The starting design is an antibody Fv lying across the strands and adjoining loops of an aminomethyltransferase beta-barrel domain-containing protein from Micrococcales. All structures and binding outcomes here are computed predictions, not measurements.

Target: MGTDTKTNTVTIGTAELLGVNVIVGDHARWCGPAPEGEVDVLAQVRAHGEQYRAKAWAQGEDLHVHLSESIRGVAPGQSVVLYDDTRVIGSATISSTDRIKRKRPCPQGRRPFRTSR

Starting design: VH: QVQLQQPGAELVKPGASVKLSCKASGYTFTDQAMHWVKQRPGHGLEWIGEIYPEDGETNYNEKIQKKATLTADKSSSTAFMQLSSLTSEDSAVYYCARSGQLGEIDVWGAGTTVTVSS VL: DILLTQSPAILSVSPGERVSFSCRASQSVDIDLHWYQQRTNGSPRLLIKYVRYPESGIPSRFSGSGSGTDFTLSINSVESEDIANYYCQQDDSKPYTFGSGTKLEIK

In silico complex, binder last:
Amino acid sequence: MGTDTKTNTVTIGTAELLGVNVIVGDHARWCGPAPEGEVDVLAQVRAHGEQYRAKAWAQGEDLHVHLSESIRGVAPGQSVVLYDDTRVIGSATISSTDRIKRKRPCPQGRRPFRTSR
Amino acid sequence: QVQLQQPGAELVKPGASVKLSCKASGYTFTDQAMHWVKQRPGHGLEWIGEIYPEDGETNYNEKIQKKATLTADKSSSTAFMQLSSLTSEDSAVYYCARSGQLGEIDVWGAGTTVTVSS
Amino acid sequence: DILLTQSPAILSVSPGERVSFSCRASQSVDIDLHWYQQRTNGSPRLLIKYVRYPESGIPSRFSGSGSGTDFTLSINSVESEDIANYYCQQDDSKPYTFGSGTKLEIK
Repeated sequence: MGTDTKTNTVTIGTAELLGVNVIVGDHARWCGPAPEGEVDVLAQVRAHGEQYRAKAWAQGEDLHVHLSESIRGVAPGQSVVLYDDTRVIGSATISSTDRIKRKRPCPQGRRPFRTSR
Repeated sequence: QVQLQQPGAELVKPGASVKLSCKASGYTFTDQAMHWVKQRPGHGLEWIGEIYPEDGETNYNEKIQKKATLTADKSSSTAFMQLSSLTSEDSAVYYCARSGQLGEIDVWGAGTTVTVSS
Repeated sequence: DILLTQSPAILSVSPGERVSFSCRASQSVDIDLHWYQQRTNGSPRLLIKYVRYPESGIPSRFSGSGSGTDFTLSINSVESEDIANYYCQQDDSKPYTFGSGTKLEIK
């Protein structure tokens, strides 16, 4: 995904249009011991932005965050912050993102979760 | 902890049917599809099909669909596979396995060894 | 049906060596390619999903790469507990299929 300056336009890639549901971060920092195994978290990319349900796990200095639904406005270089309810538990610098096509949507009653205001 | 509990063994006669169970725990049963996979000695892994317990929708591997019927009981959080008209080619280990959040098969039962013998 | 061809059938290595497992698809599966480990008398265990994303709890010595039709699972320093069969699996199109497997042995 890139910028094409030849036509003075920005080529918007699929991730910007449809969002991403996979975030990998590096330089992970934890507010306590790194979690053992997979944890259910709320993930936030921008200050005062929405928080999204995700599953996260540490692998060395890397942080893996797999969101329950796709979100837009996520790019490498930004920070991802993880919450347990209202408590920050860790953060990382986003190194890559991806959009994985969901097989049939499974969760009933699912909706975006917003807690930052 | 997500667990898929399967009986260890079933001994059946040729021509008979068997109904294999897979009891799920540690997650919301209706949120995730359940897959069934066959493994014969020396033959690797073969996908049989999947069921979505929420509404009972199934998708079968067309080459083996005539052998298997997948069902799910929401009240007991149990998936079932009935295999019919058994022959020696149906002797195998049969796994149930759950889909993860994005659809990948992520958790497997220990498998049921079905032996078809007269 | 998408055929997944794994090669070689058997890898024999010494502890601490790097190994790579190859999986080639008969047509593009995009990134819908997953790797499983199966130890003797065990059930399959998801290692790497969507080509390169490790499942929770998987040691960092395991990694995956590739896209489209050509995929690789790597162990950067083999340990004795890694003795197992390794399978790739695609879920890009039904029926879902598994590769024929590669057995890892320790010399």

HC and LC mark the antibody's heavy and light chains, and unprefixed residues are the target's. Numbering is sequential along each chain.

The second light-chain CDR covers the strands, with LC Tyr53 against Val22, Val24, His66, Asp98 and Ile100, and LC Pro54 beside Trp57, Gln59 and His64. HC Gln101 and HC Leu102 reach toward Leu67 and Ile100, respectively. Acidic side chains meet a basic target loop: LC Asp32 and LC Asp91 pair with Lys103, HC Asp55 and HC Glu57 with Arg104.

Here's my read on the first step, LC Y53R: probably a large loss in predicted affinity. The tyrosine covers a largely hydrophobic patch and hydrogen-bonds to Asp98. The arginine variant has no reliable pose, so I can only infer that a flexible, charged chain replaces that ring poorly. The start remains the incumbent, the best design so far.

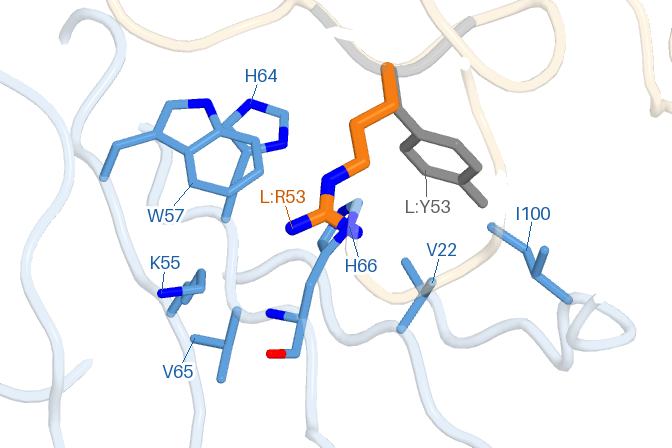
LC Y53R overlaid on the earlier pose near Val22, His66 and Ile100, with the old side chain gray, the new one orange and target residues blue. The close-ups each come from a single predicted structure, whose polar contacts are dashed; the description keeps to bonds found in a majority of the models.

Assuming the binder acquires HC T30M, the complex is predicted to be about as stable as before. Neither side chain keeps steady contact with the target, so the extra hydrophobic surface apparently has nothing to bury against. The change is dropped.

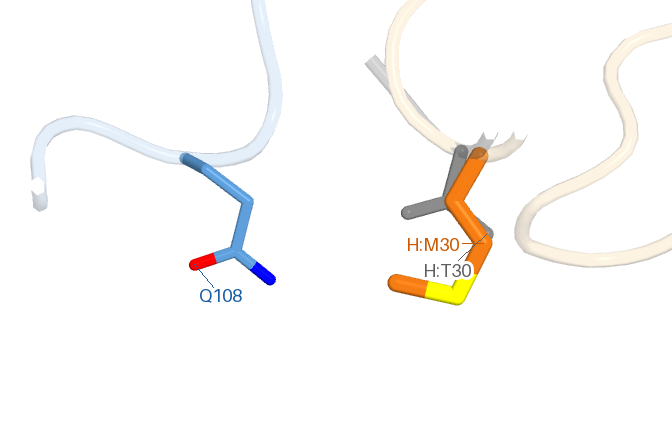
HC T30M, shown with Gln108.

Predicted binding after HC T30I plus LC S56I is worse than the incumbent's, so neither stays. HC position 30 still has no steady partner. LC Ile56 rests against Gly37, Glu38 and Trp57 but lacks serine's hydrogen bond to the Glu38 backbone, and HC Leu102 loses its backbone bond to Lys103. I suspect the serine replacement, though it isn't tested alone.

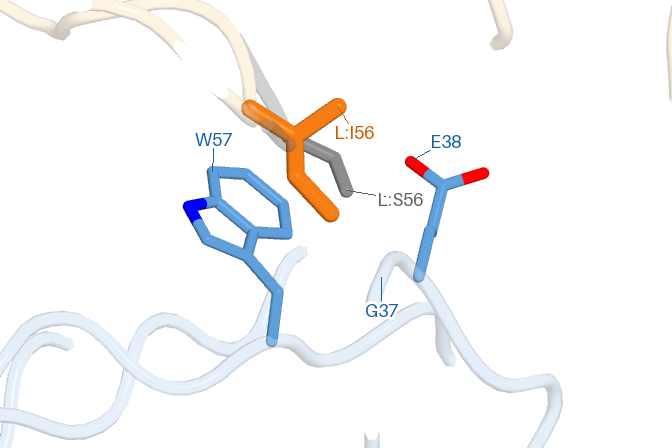
LC S56I beside Gly37, Glu38 and Trp57.

My read on HC Q101S with LC Y50S: probably a large drop in modelled affinity. The glutamine hydrogen-bonds to the Leu67 backbone, and the tyrosine lies against Ile100. Serines may be too short for either job, but the variant cannot be placed with confidence. The incumbent holds.

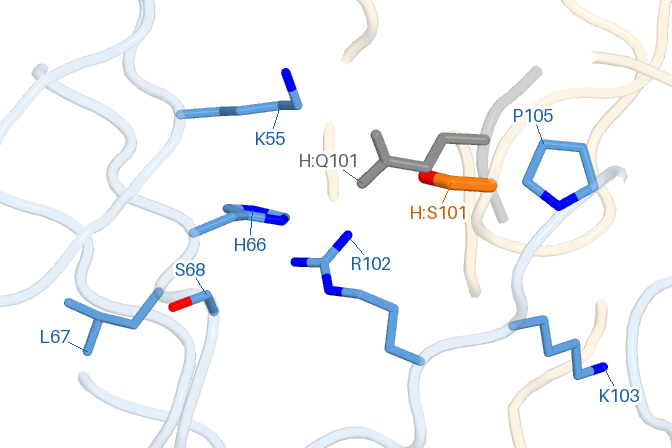
HC Q101S near His66, Leu67, Ser68 and Arg102.

If the binder acquires HC Y52D and LC P54M, the complex is expected to be less stable. HC Asp52 fails to hold Arg104 as the tyrosine does, while LC Met54 only grazes Trp57 and Gln59, without proline's backbone hydrogen bond. The pose shifts and the heavy-chain salt bridges to Arg104 disappear. Either change could be responsible, and both are discarded.

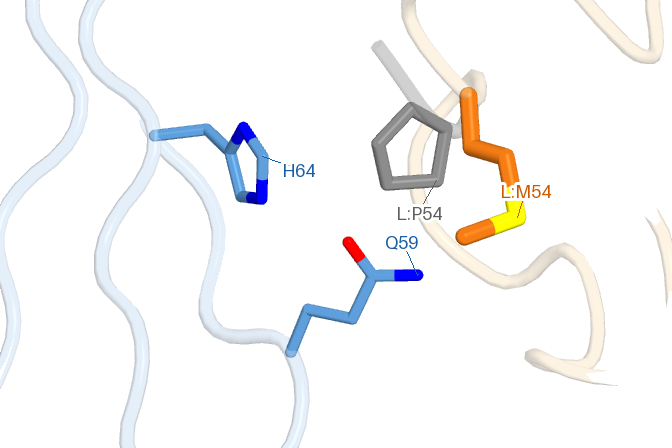
LC P54M next to Gln59 and His64.

Computed binding after LC Y53F and LC P54I falls below the incumbent's, and the pair is dropped. Phenylalanine lacks the hydroxyl that can bond to Asp98, and isoleucine removes proline's backbone restraint. Both could matter, but there is no trustworthy pose to check.

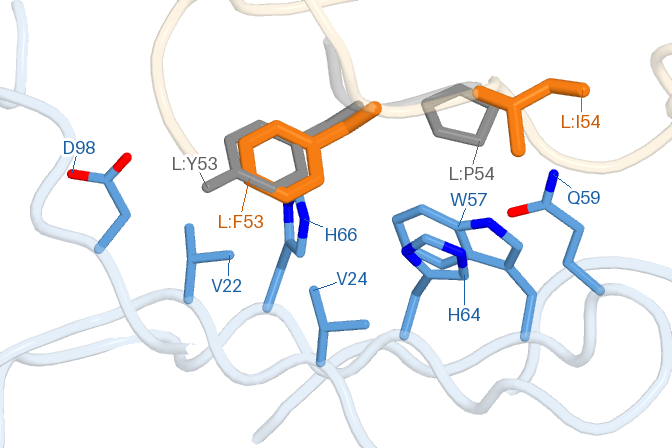
LC Y53F and LC P54I among Val22, Val24, Trp57, Gln59 and Asp98.

Here's my read on HC Y52D with LC K49F: probably no real difference in predicted affinity. This time HC Asp52 forms a salt bridge with Arg104, while HC Asp55 loses its own as the pose shifts. LC Phe49 keeps lysine's contact with Trp57 and adds His66. It looks like an even trade, and the incumbent stays.

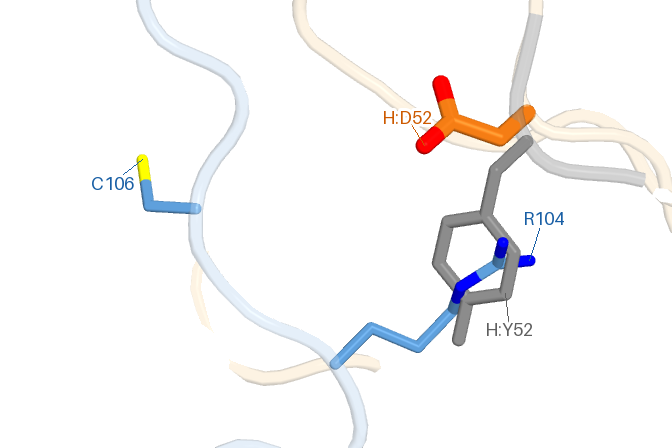
HC Y52D with Arg104 and Cys106.

Assuming LC D32L and LC Y53K go in together, the modelled complex is far less stable, so neither is kept. No dependable pose emerges. The pair removes an acidic partner of Lys103 and again swaps the ring over the valines for a positive charge, either of which could be costly.

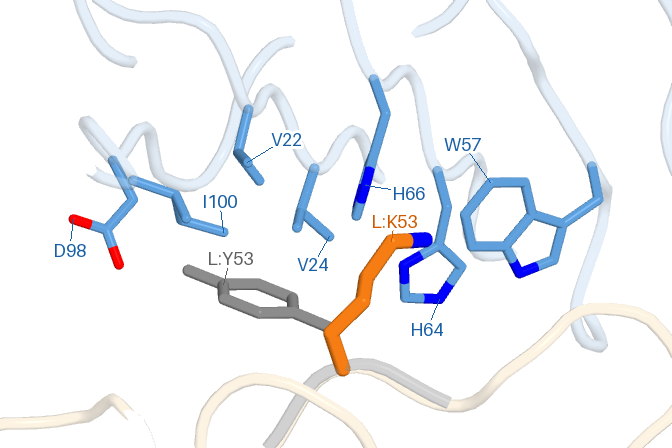
LC Y53K overlaid on the earlier pose near Val22, Val24, Asp98 and Ile100.

Predicted binding after LC D91E is on par with the incumbent's. The longer acid keeps the packing and backbone hydrogen bond with Lys103 but loses the salt bridge, suggesting that this particular bridge is dispensable. The aspartate stays.

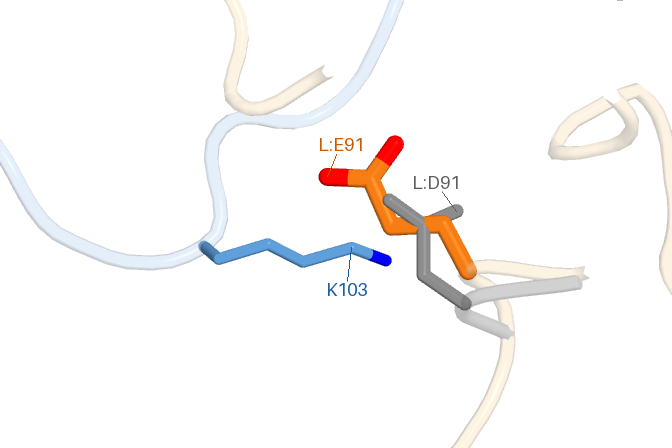
LC D91E beside Lys103.

My read on LC I31K: probably a gain in predicted affinity. Isoleucine only brushes Asp98 and Ile100, whereas lysine forms a salt bridge with Asp98 and hydrogen-bonds to the Arg99 backbone. Its reach and charge seem to outweigh losing the LC Arg52 bridge to Asp98 and the LC Tyr53 contact with Ile100. This variant becomes the incumbent.

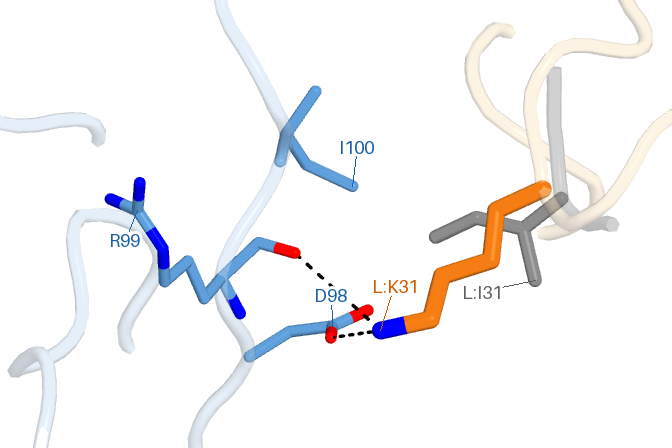
LC I31K with Asp98, Arg99 and Ile100.

If that design acquires HC Q101I and LC P54L, the complex is predicted to be more stable, and both carry forward. HC Ile101 trades glutamine's hydrogen bonds to the target backbone for broader packing across Ala54, Lys55, His66, Leu67 and Ser68, while HC Leu102 gains Asn21 and His66. LC Leu54 keeps only Gln59 among proline's partners. The contacts point to the isoleucine, although this step doesn't isolate it.

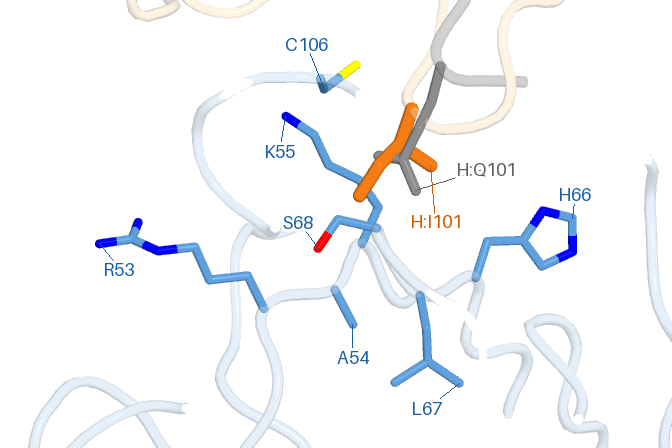
HC Q101I among Ala54, Lys55, His66, Leu67 and Ser68.

Modelled binding after HC G103E roughly matches the new incumbent's. Glycine hardly reaches Lys103, while glutamate lies against Arg102 and Lys103 and hydrogen-bonds to the backbone of Lys103 and Arg104. However, HC Leu102 loses Ile100 and LC Lys49 loses Trp57, perhaps cancelling the benefit. The glycine stays.

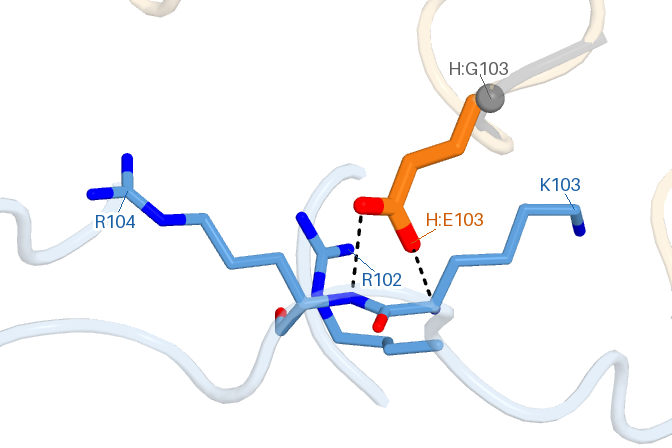
HC G103E alongside Arg102, Lys103 and Arg104.

Here's my read on HC L102Q with LC Y50N: probably a large loss in computed affinity. HC Gln102 gives up leucine's packing against Asn21 and Ile100 for hydrogen bonds to His66 and the backbone of Asn21 and Leu67. LC Asn50 still touches Ile100. Burying these amides may cost more in lost hydration than the bonds repay. Neither is kept.

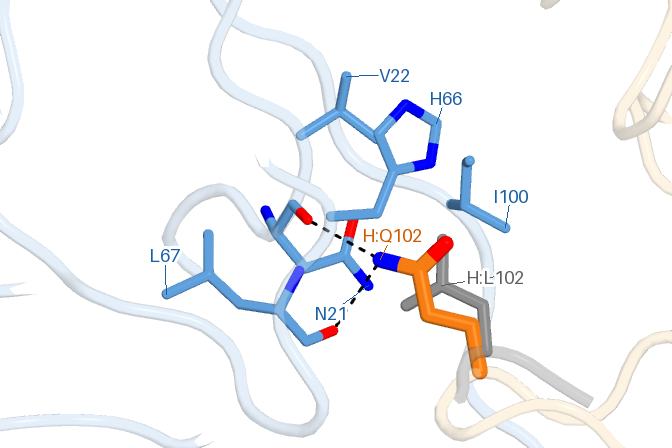
HC L102Q near Asn21, His66, Leu67 and Ile100.

Assuming the binder takes LC Y50G and LC L54N, the complex is expected to be less stable, leaving the incumbent in place. The tyrosine's packing against Ile100 and the leucine's against Gln59 both fade to glancing contact, so less buried surface is the likely cause.

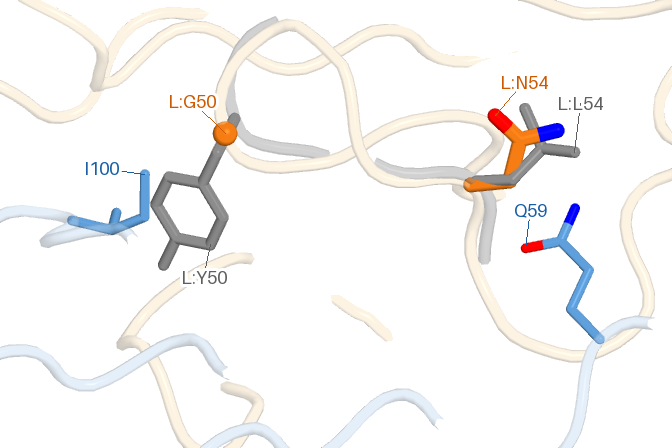
LC L54N and LC Y50G with Gln59 and Ile100.

Predicted binding after LC Y50F is level with the incumbent's. Phenylalanine covers Ile100 as tyrosine does, which suggests the hydroxyl contributes little here. The tyrosine is retained.

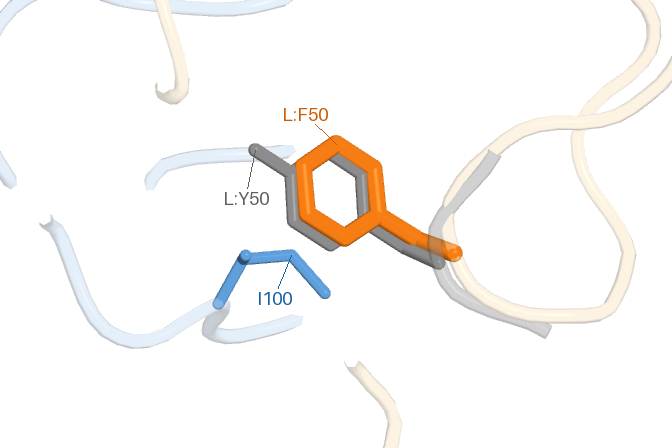
LC Y50F beside Ile100.

My read on LC L54P with LC E55A: probably a gain in modelled affinity, and both are kept. The restored proline recovers its backbone hydrogen bond to Trp57 and its contact with His64. Alanine only skims Trp57, but it removes a negative charge close to Glu38. Better loop fit and relieved repulsion are both plausible, and the step cannot separate them.

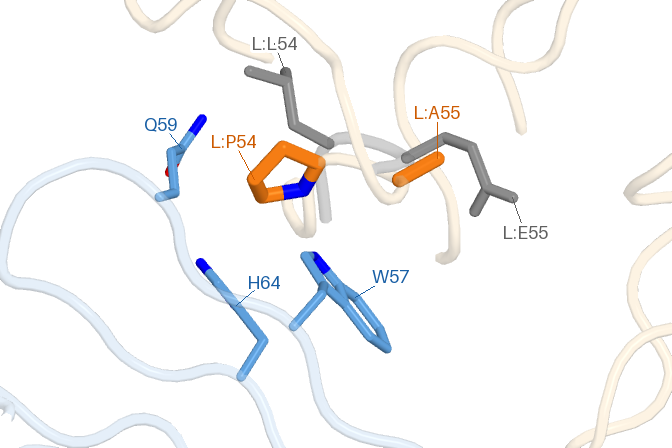
LC L54P and LC E55A near Trp57, Gln59 and His64.

That variant is the best overall, differing from the start by HC Q101I, LC I31K and LC E55A. It is predicted to bind far better than the start, with a confidently modelled interface.

Final design: VH: QVQLQQPGAELVKPGASVKLSCKASGYTFTDQAMHWVKQRPGHGLEWIGEIYPEDGETNYNEKIQKKATLTADKSSSTAFMQLSSLTSEDSAVYYCARSGILGEIDVWGAGTTVTVSS VL: DILLTQSPAILSVSPGERVSFSCRASQSVDKDLHWYQQRTNGSPRLLIKYVRYPASGIPSRFSGSGSGTDFTLSINSVESEDIANYYCQQDDSKPYTFGSGTKLEIK

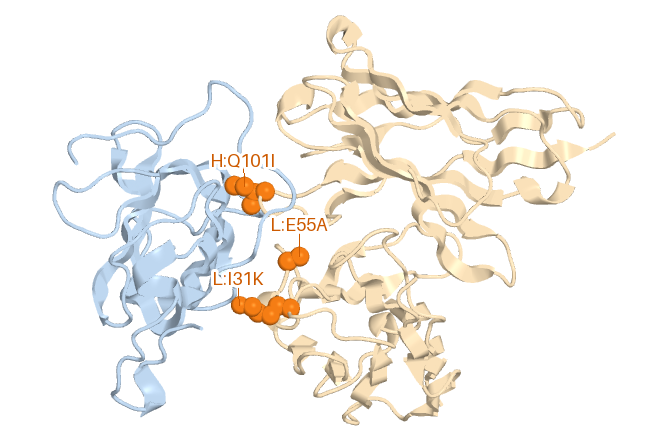
The final complex, with the target pale blue, the binder pale orange and side chains that differ from the start as orange spheres.

For this target, the predictions favor a hydrophobic center with matched charges around it. That means aliphatic side chains at HC 101 and 102 around His66, an aromatic ring at LC 50 against Ile100, and tyrosine at LC 53 over Val22 and Val24. Near Trp57 and Glu38, the preferred combination is proline at LC 54, a small neutral residue at LC 55 and hydrogen-bonding serine at LC 56. Lysine at LC 31 suits Asp98, while acids at LC 32 and 91 and HC 55 and 57 complement Lys103 and Arg104.

The predictions argue against a positive charge at LC 53 and, on evidence from paired changes only, against small or polar replacements at LC 50 and HC 101 and 102, or an acid beside Glu38. They also give no reason to add hydrogen bonds at the expense of the packing that HC Leu102 provides.